The target is a NIPSNAP domain-containing protein from a Deltaproteobacteria bacterium.

Target sequence: MIYFVHEFDRRLEVSDVQMIEIYRALAEGWEKAWPSNRLLGFFSRRYGLGPDPQYMAIWEMPNFAAFDEWRGQWDRVKDFMQKPEDDFHNAVVHERGRVVEKLFP

Starting nanobody, numbered sequentially along the chain: QVQLVESGGGLVQPGRSLRLSCAASGYGDFPFLMAWYRQAPGKQRELVASIRFTGSTNYADSVKGRFTISRDNGKNTVYLQMNSLKPEDTAVYYCNVNNSDYWGQGTQVTVSS

Modelled complex:
């Protein structure tokens, strides 16, 4: 198993409630479109601690090949993914991602 | 270090085609978004086309139907196929990753008769 850490900030005009709803719709779409991916959690940084973007999602994937599932399949999924993708893209700044492995508990 | 290397520009007659390429390297982050921008003399840099890692594309109205953006995620390379070129497409074209502040030298496209 590998993990994808997805981080971002919301644009000024986007409320916290809106950001949560946008990411929920995006995540539901991604799990439907690419079923090898699972959202483990969606978190918000609190107490002003840390320099990283405010929002963080952790995705579980079987291996690095799960990213390849996303590439050639847009035409298959765009009917239900276009709006969640557009809504997310328009709502965020400072989008970051990294792949990590769990070394031990 | 982040490096962006644009290529494929040139001088062409109206109605002709060009294919731009951009190789991106040195990123520490996943390339969610790759994009082409252009800047004509005395104007601000403007978005031409963008493509997310999922394959979702977005185009400026002025280029829809004429330009096609694509990417090779395995090589961190983005392409711009420019068909039916017009004089108003004359600009320096730049690629960008993740709306970053890093910019390469760009590639000049000149469309004139």
């Amino acid at each position: 198993m590998i993990y994808f850490v997805h981080e971002f900030d919301r644009r000024l005009e986007v409320s916290d409630v809106q950001m949560i709803e946008i990411y929920r719709a995006l995540a539901e779409g991604w799990e439907k479109a690419w079923p090898s991916n699972r959202l483990l959690g969606f978190f918000s940084r609190r107490y002003g601690l840390g320099p990283d973007p405010q929002y963080m999602a952790i995705w579980e994937m079987p291996n690095f090949a799960a990213f390849d599932e996303w590439r050639g399949q847009w035409d298959r999924v765009k009917d239900f993914m276009q709006k969640p993708e557009d809504d997310f893209h328009n709502a965020v700044v400072h989008e970051r991602g990294r792949v990590v492995e769990k070394l031990f508990p | 270090q982040v490096q962006l290397v644009e290529s494929g520009g040139g001088l062409v007659q109206p109605g002709r085609s060009l294919r731009l390429s951009c190789a991106a390297s040195g990123y520490g982050d996943f390339p969610f978004l790759m994009a082409w921008y252009r800047q004509a003399p005395g104007k601000q840099r403007e978005l031409v086309a963008s493509i997310r890692f999922t394959g979702s594309t977005n185009y400026a109205d002025s280029v829809k139907g004429r330009f096609t953006i694509s990417r090779d995620n395995g090589k961190n390379t983005v392409y711009l196929q420019m068909n039916s070129l017009k004089p108003e497409d004359t600009a320096v074209y730049y690629c960008n990753v993740n709306n970053s502040d890093y910019w390469g030298q760009g590639t000049q496209v000149t469309v004139s008769s």

All structures here are modeled, so every effect on binding is a prediction rather than a measurement.

Design 1 swaps the nanobody's F to K at position 32 (CDR1) and R to Q at 52 (CDR2). The predicted loss is large. In the baseline, F32 lies against target F4, H6 and E95 through G97, while R52 forms salt bridges with target E85 and E95. The variant has no reliable pose, so any explanation rests on what is removed: a hydrophobic ring and charge pairing.

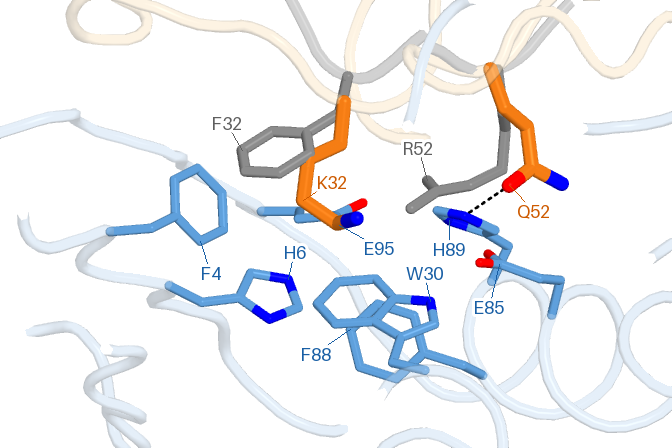
F to K at 32 and R to Q at 52, with target F4, E85 and E95; old side chains are gray, new ones orange and target residues blue. In every panel, a dashed line is a polar contact in that particular model; the description keeps to bonds found in a majority of the models.

Design 2 swaps F to Q at position 30 and F to D at 32. The predicted effect is strongly negative. Binder F30 normally rests on target F4, F67 and G97. No dependable pose emerges, perhaps because polar side chains cover this greasy patch poorly.

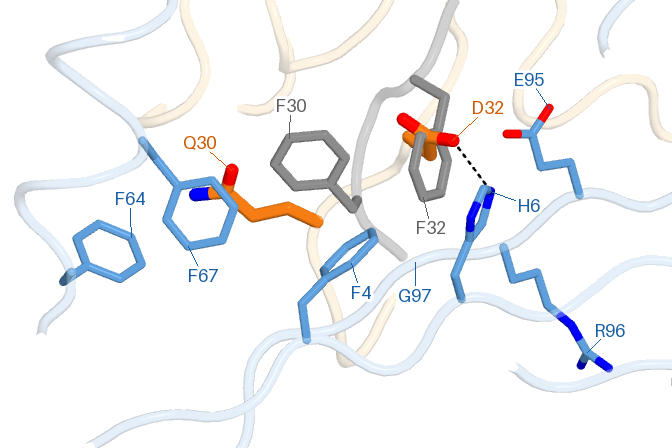
F to Q at 30 and F to D at 32, with target F4, H6 and F67.

Design 3 swaps G to Y at position 28, F to H at 32 and G to D at 55, for a predicted loss. The glycines only graze target G97 and W74, respectively. The pose is uncertain; lost loop flexibility or a more polar ring at 32 could be responsible.

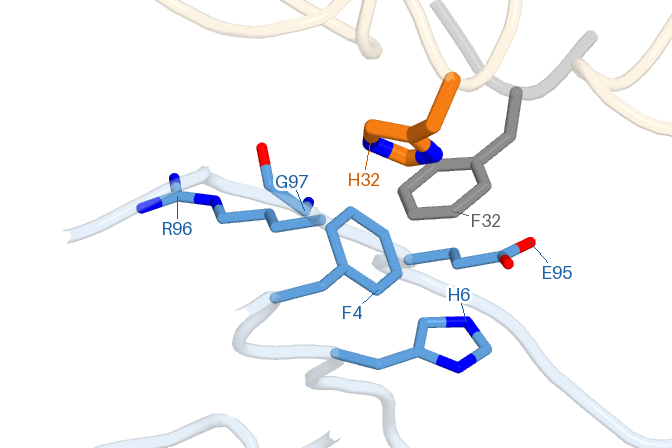
F to H at 32, with target F4, H6 and E95.

Design 4 swaps F to K at position 32 and F to Y at 53. A large predicted loss follows. Binder F53 sits against target W30 and W70, where a hydroxyl may be unwelcome. Again the model cannot place the binder, as with every polar replacement at 32 so far.

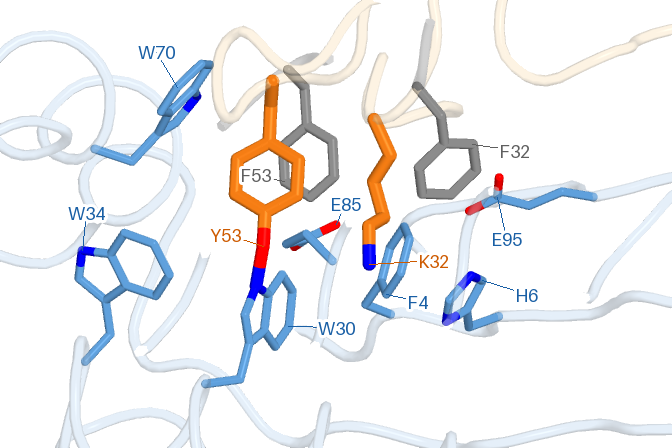
F to K at 32 and F to Y at 53, with target F4, W30 and W70.

Design 5 swaps F to V at position 32 and S to Y at 56, for a predicted gain. Valine stays nonpolar and keeps target F4, E95 and G97, though it leaves H6 and R96. Serine touched target W74 and hydrogen-bonded to Q82; tyrosine spreads across W74, E85, D86 and H89 and bonds to D86. That broader coverage plausibly helps. Both swaps enter the baseline.

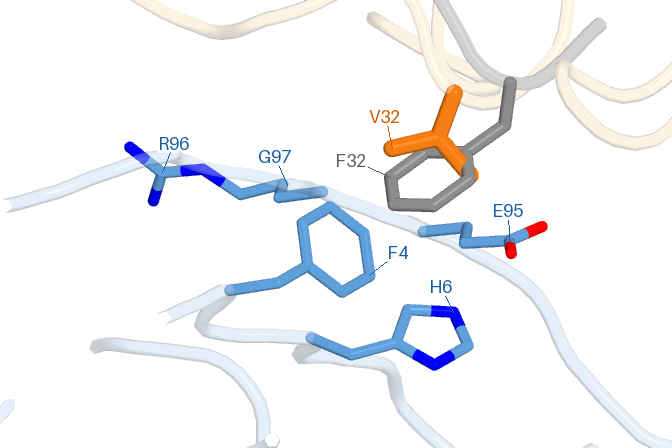
F to V at 32, with target F4, E95 and G97.

Design 6 swaps D to I at position 29 (CDR1) and Y to S at 56. The predicted effect is sharply negative. Either residue at 29 only brushes the target. Serine keeps target W74 but gives up E85, D86 and H89, suggesting that the ring matters.

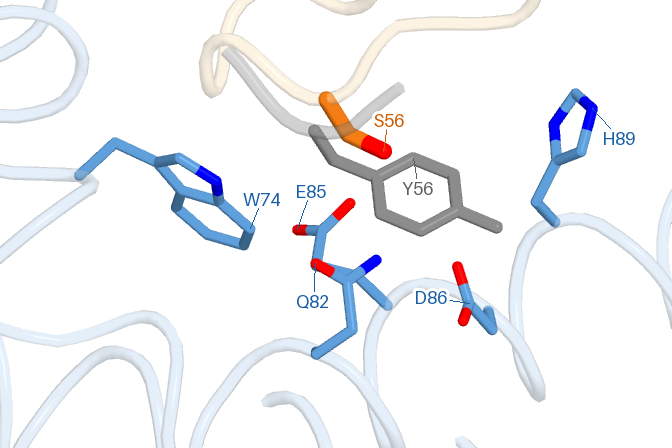
Y to S at 56, with target W74, D86 and H89.

Design 7 swaps F to M at position 30 and Y to R at 56. The result is a predicted loss. Methionine preserves target F67 and the backbone bond to G97, and adds F4. Arginine forms a salt bridge with target D86 but leaves H89. Charge pairing may not make up for a ring, although both swaps remove one.

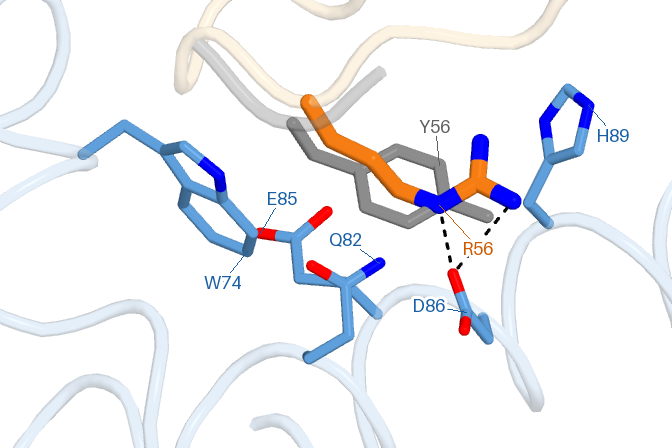
Y to R at 56, with target W74, D86 and H89.

Design 8 swaps D to H at position 29 and T to F at 54 (CDR2), with a large predicted loss. Position 29 remains peripheral. Phenylalanine keeps threonine's contacts with target W30 and W34 and adds W74, but cannot hydrogen-bond to E85. Binder F53 also loses target F4 and W30, so the bulk may displace its neighbor.

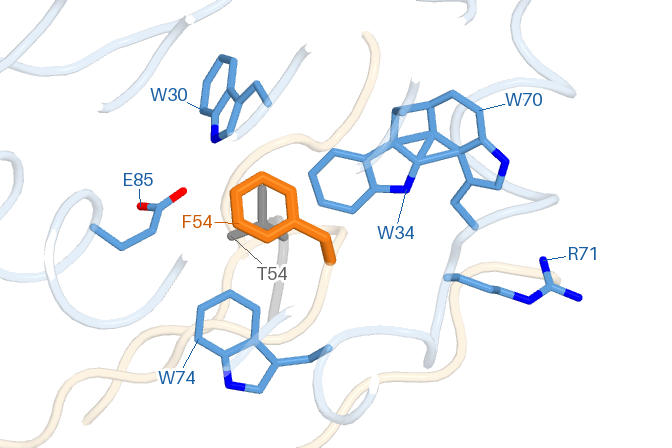
T to F at 54, with target W30, W34 and E85.

Design 9 swaps V to F at position 32, Y to S at 56 and N to D at 99 (CDR3). The predicted effect is negative. Phenylalanine regains target H6 and R96, while serine returns to just W74 and Q82. Aspartate loses asparagine's faint contact with target H94 and E95. Wider packing at 32 apparently cannot offset the other changes.

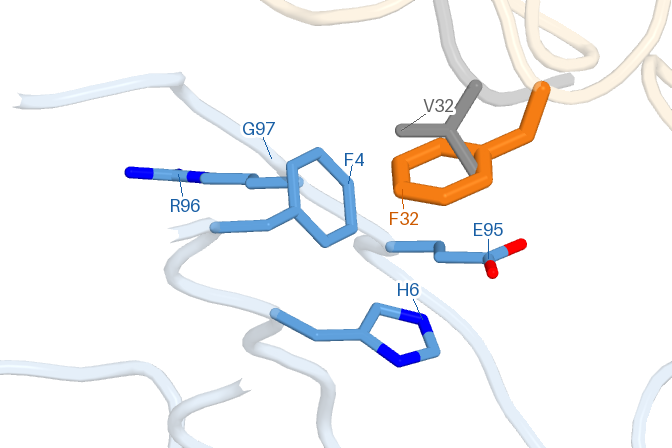
V to F at 32, with target F4, H6 and R96.

Design 10 swaps G to Q at position 55 and Y to E at 56, giving a predicted loss. Glutamine gains target W70, R71 and a hydrogen bond to D68. Glutamate bonds to target Q82 and H89, but puts negative charge beside E85 and D86. Repulsion may outweigh the new bonds.

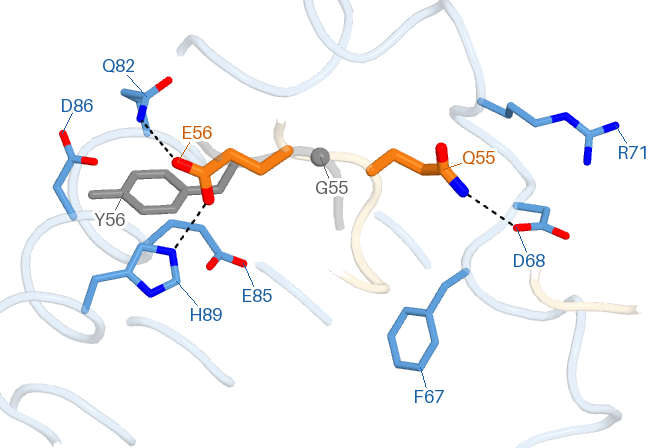
G to Q at 55 and Y to E at 56, with target D68, E85 and D86.

Design 11 swaps D to Q at position 29 and R to V at 52. The predicted effect is negative. Position 29 still hardly engages. Valine touches target H89 but gives up F88 and the salt bridges to E85 and E95, probably leaving those acids short of partners.

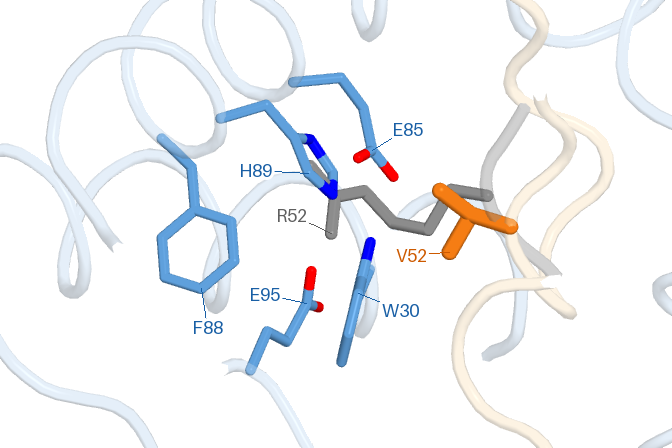
R to V at 52, with target E85, H89 and E95.

Design 12 swaps D to N at position 29 and R to L at 52. The predicted loss is large. Aspartate contributes little direct contact, whereas leucine cannot replace arginine's pairing with the target's glutamates. Without a trustworthy pose, it is unclear why this fares worse than the valine design.

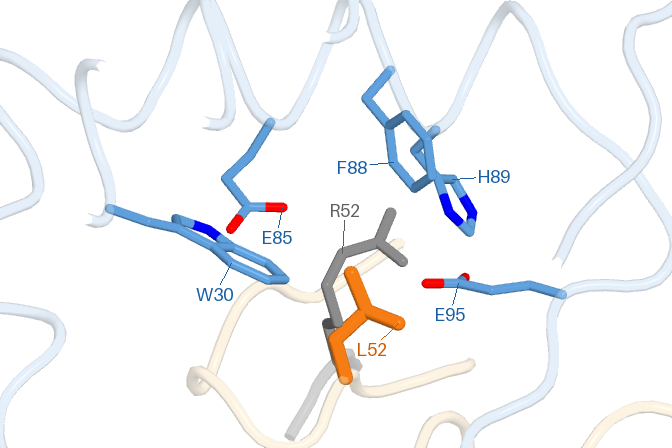
R to L at 52, with target E85, F88 and E95.

Design 13 swaps R to H at position 52 and F to Y at 53, and the predicted effect is strongly negative. Histidine touches target H89 and hydrogen-bonds to E95, but misses E85 and F88. Tyrosine keeps target F4, F67 and W70 while losing W30. Shorter reach at 52 or added polarity at 53 could explain it.

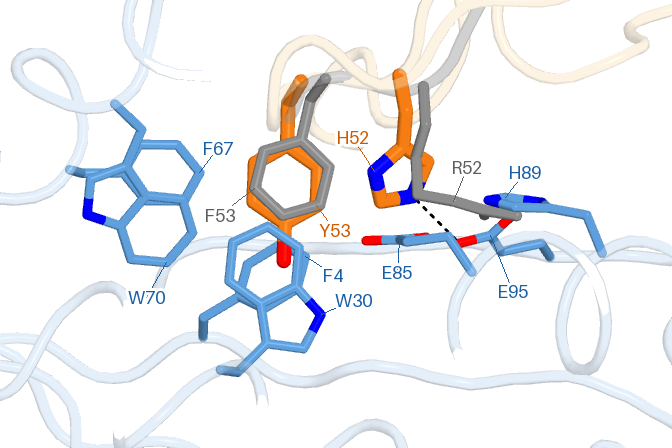
R to H at 52 and F to Y at 53, with target W30, E85 and E95.

Design 14 swaps F to G at position 30, Y to T at 56 and N to P at 99. A large predicted loss results. The rings against target F67 and W74 disappear, and proline constrains CDR3. No credible pose remains to distinguish these effects.

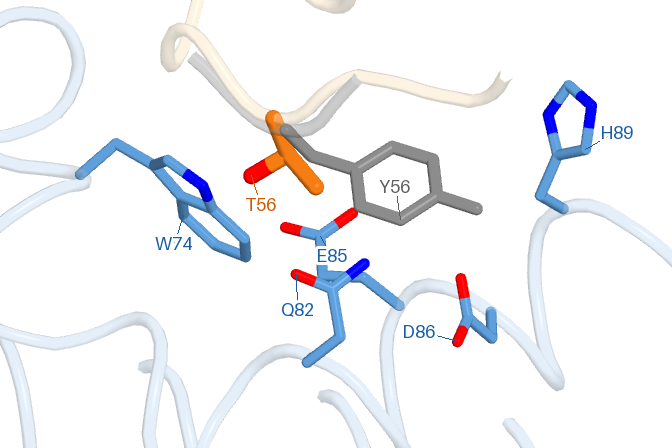
Y to T at 56, laid onto the baseline pose, with target W74, D86 and H89.

Design 15 swaps R to Y at position 52, N to G at 98 and D to E at 101. The predicted gain is large. Tyrosine gives up the salt bridges, yet lies against target W30, E85 and E95 and hydrogen-bonds to E95, so reach may matter more than charge. In CDR3, glycine turns a glancing contact into backbone bonds with target H94 and E95, perhaps by allowing a closer approach. The longer glutamate bonds to target H94, where aspartate had no stable contact. Binder Y27 also settles onto target E95 and R96. No swap can be credited alone, and all three join the baseline.

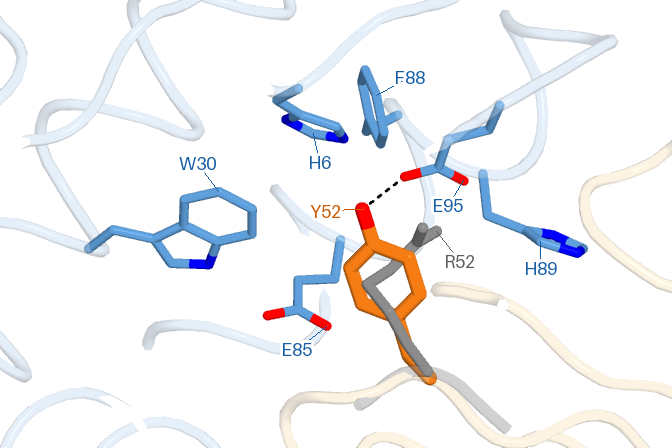
R to Y at 52, with target W30, E85 and E95.

Design 16 swaps Y to H at position 56 and T to Q at 57. The predicted effect is positive. Histidine retains tyrosine's contacts with target W74, Q82, E85 and D86, adds H89, and hydrogen-bonds to E85 as well as D86. Glutamine loses threonine's light touch on target W74 and Q82, while binder N58 gains a bond to D86. The compact polar ring seems the likelier contributor. Both swaps are kept.

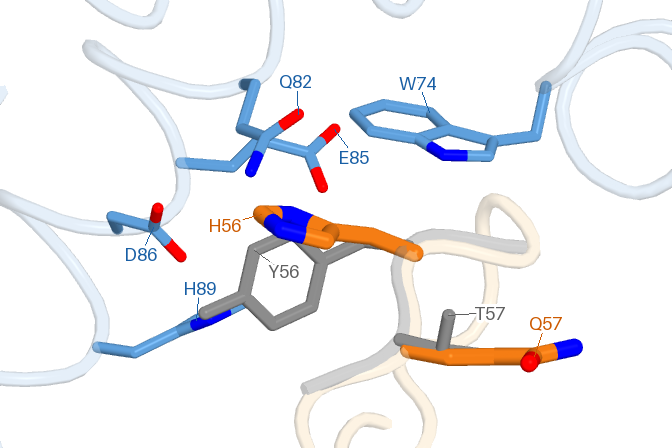
Y to H at 56 and T to Q at 57, with target W74, E85 and D86.

Design 16 is the best overall, a large predicted gain over the start with a confidently modeled interface. It carries V32, Y52, H56, Q57, G98 and E101.

Final sequence: QVQLVESGGGLVQPGRSLRLSCAASGYGDFPVLMAWYRQAPGKQRELVASIYFTGHQNYADSVKGRFTISRDNGKNTVYLQMNSLKPEDTAVYYCNVGNSEYWGQGTQVTVSS

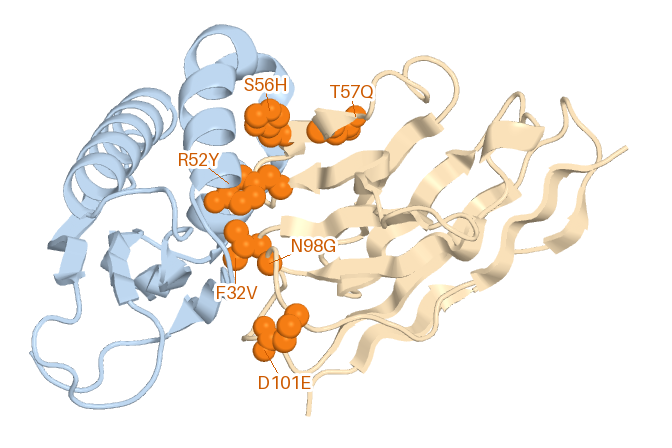
The final complex, with the target pale blue, the binder pale orange and side chains that differ from the start as orange spheres.

For this target, the predictions favor nonpolar side chains at binder positions 30, 32 and 53: phenylalanines against the aromatic patch of target F4, W30, F67 and W70, with valine sufficient at 32. Beside target E85, D86 and E95, they favor side chains that both pack and donate hydrogen bonds: tyrosine at 52, a small threonine at 54 and histidine at 56. Along target V92 through V99, they favor close backbone pairing, supported by binder Y27, D29, G98 and N99, with E101 reaching target H94.

They disfavor polar residues at 32, aliphatic or shorter ones at 52, a hydroxyl at 53, bulk at 54, and small or charged residues at 56. Because the swaps come in combinations, each single-position preference remains an inference.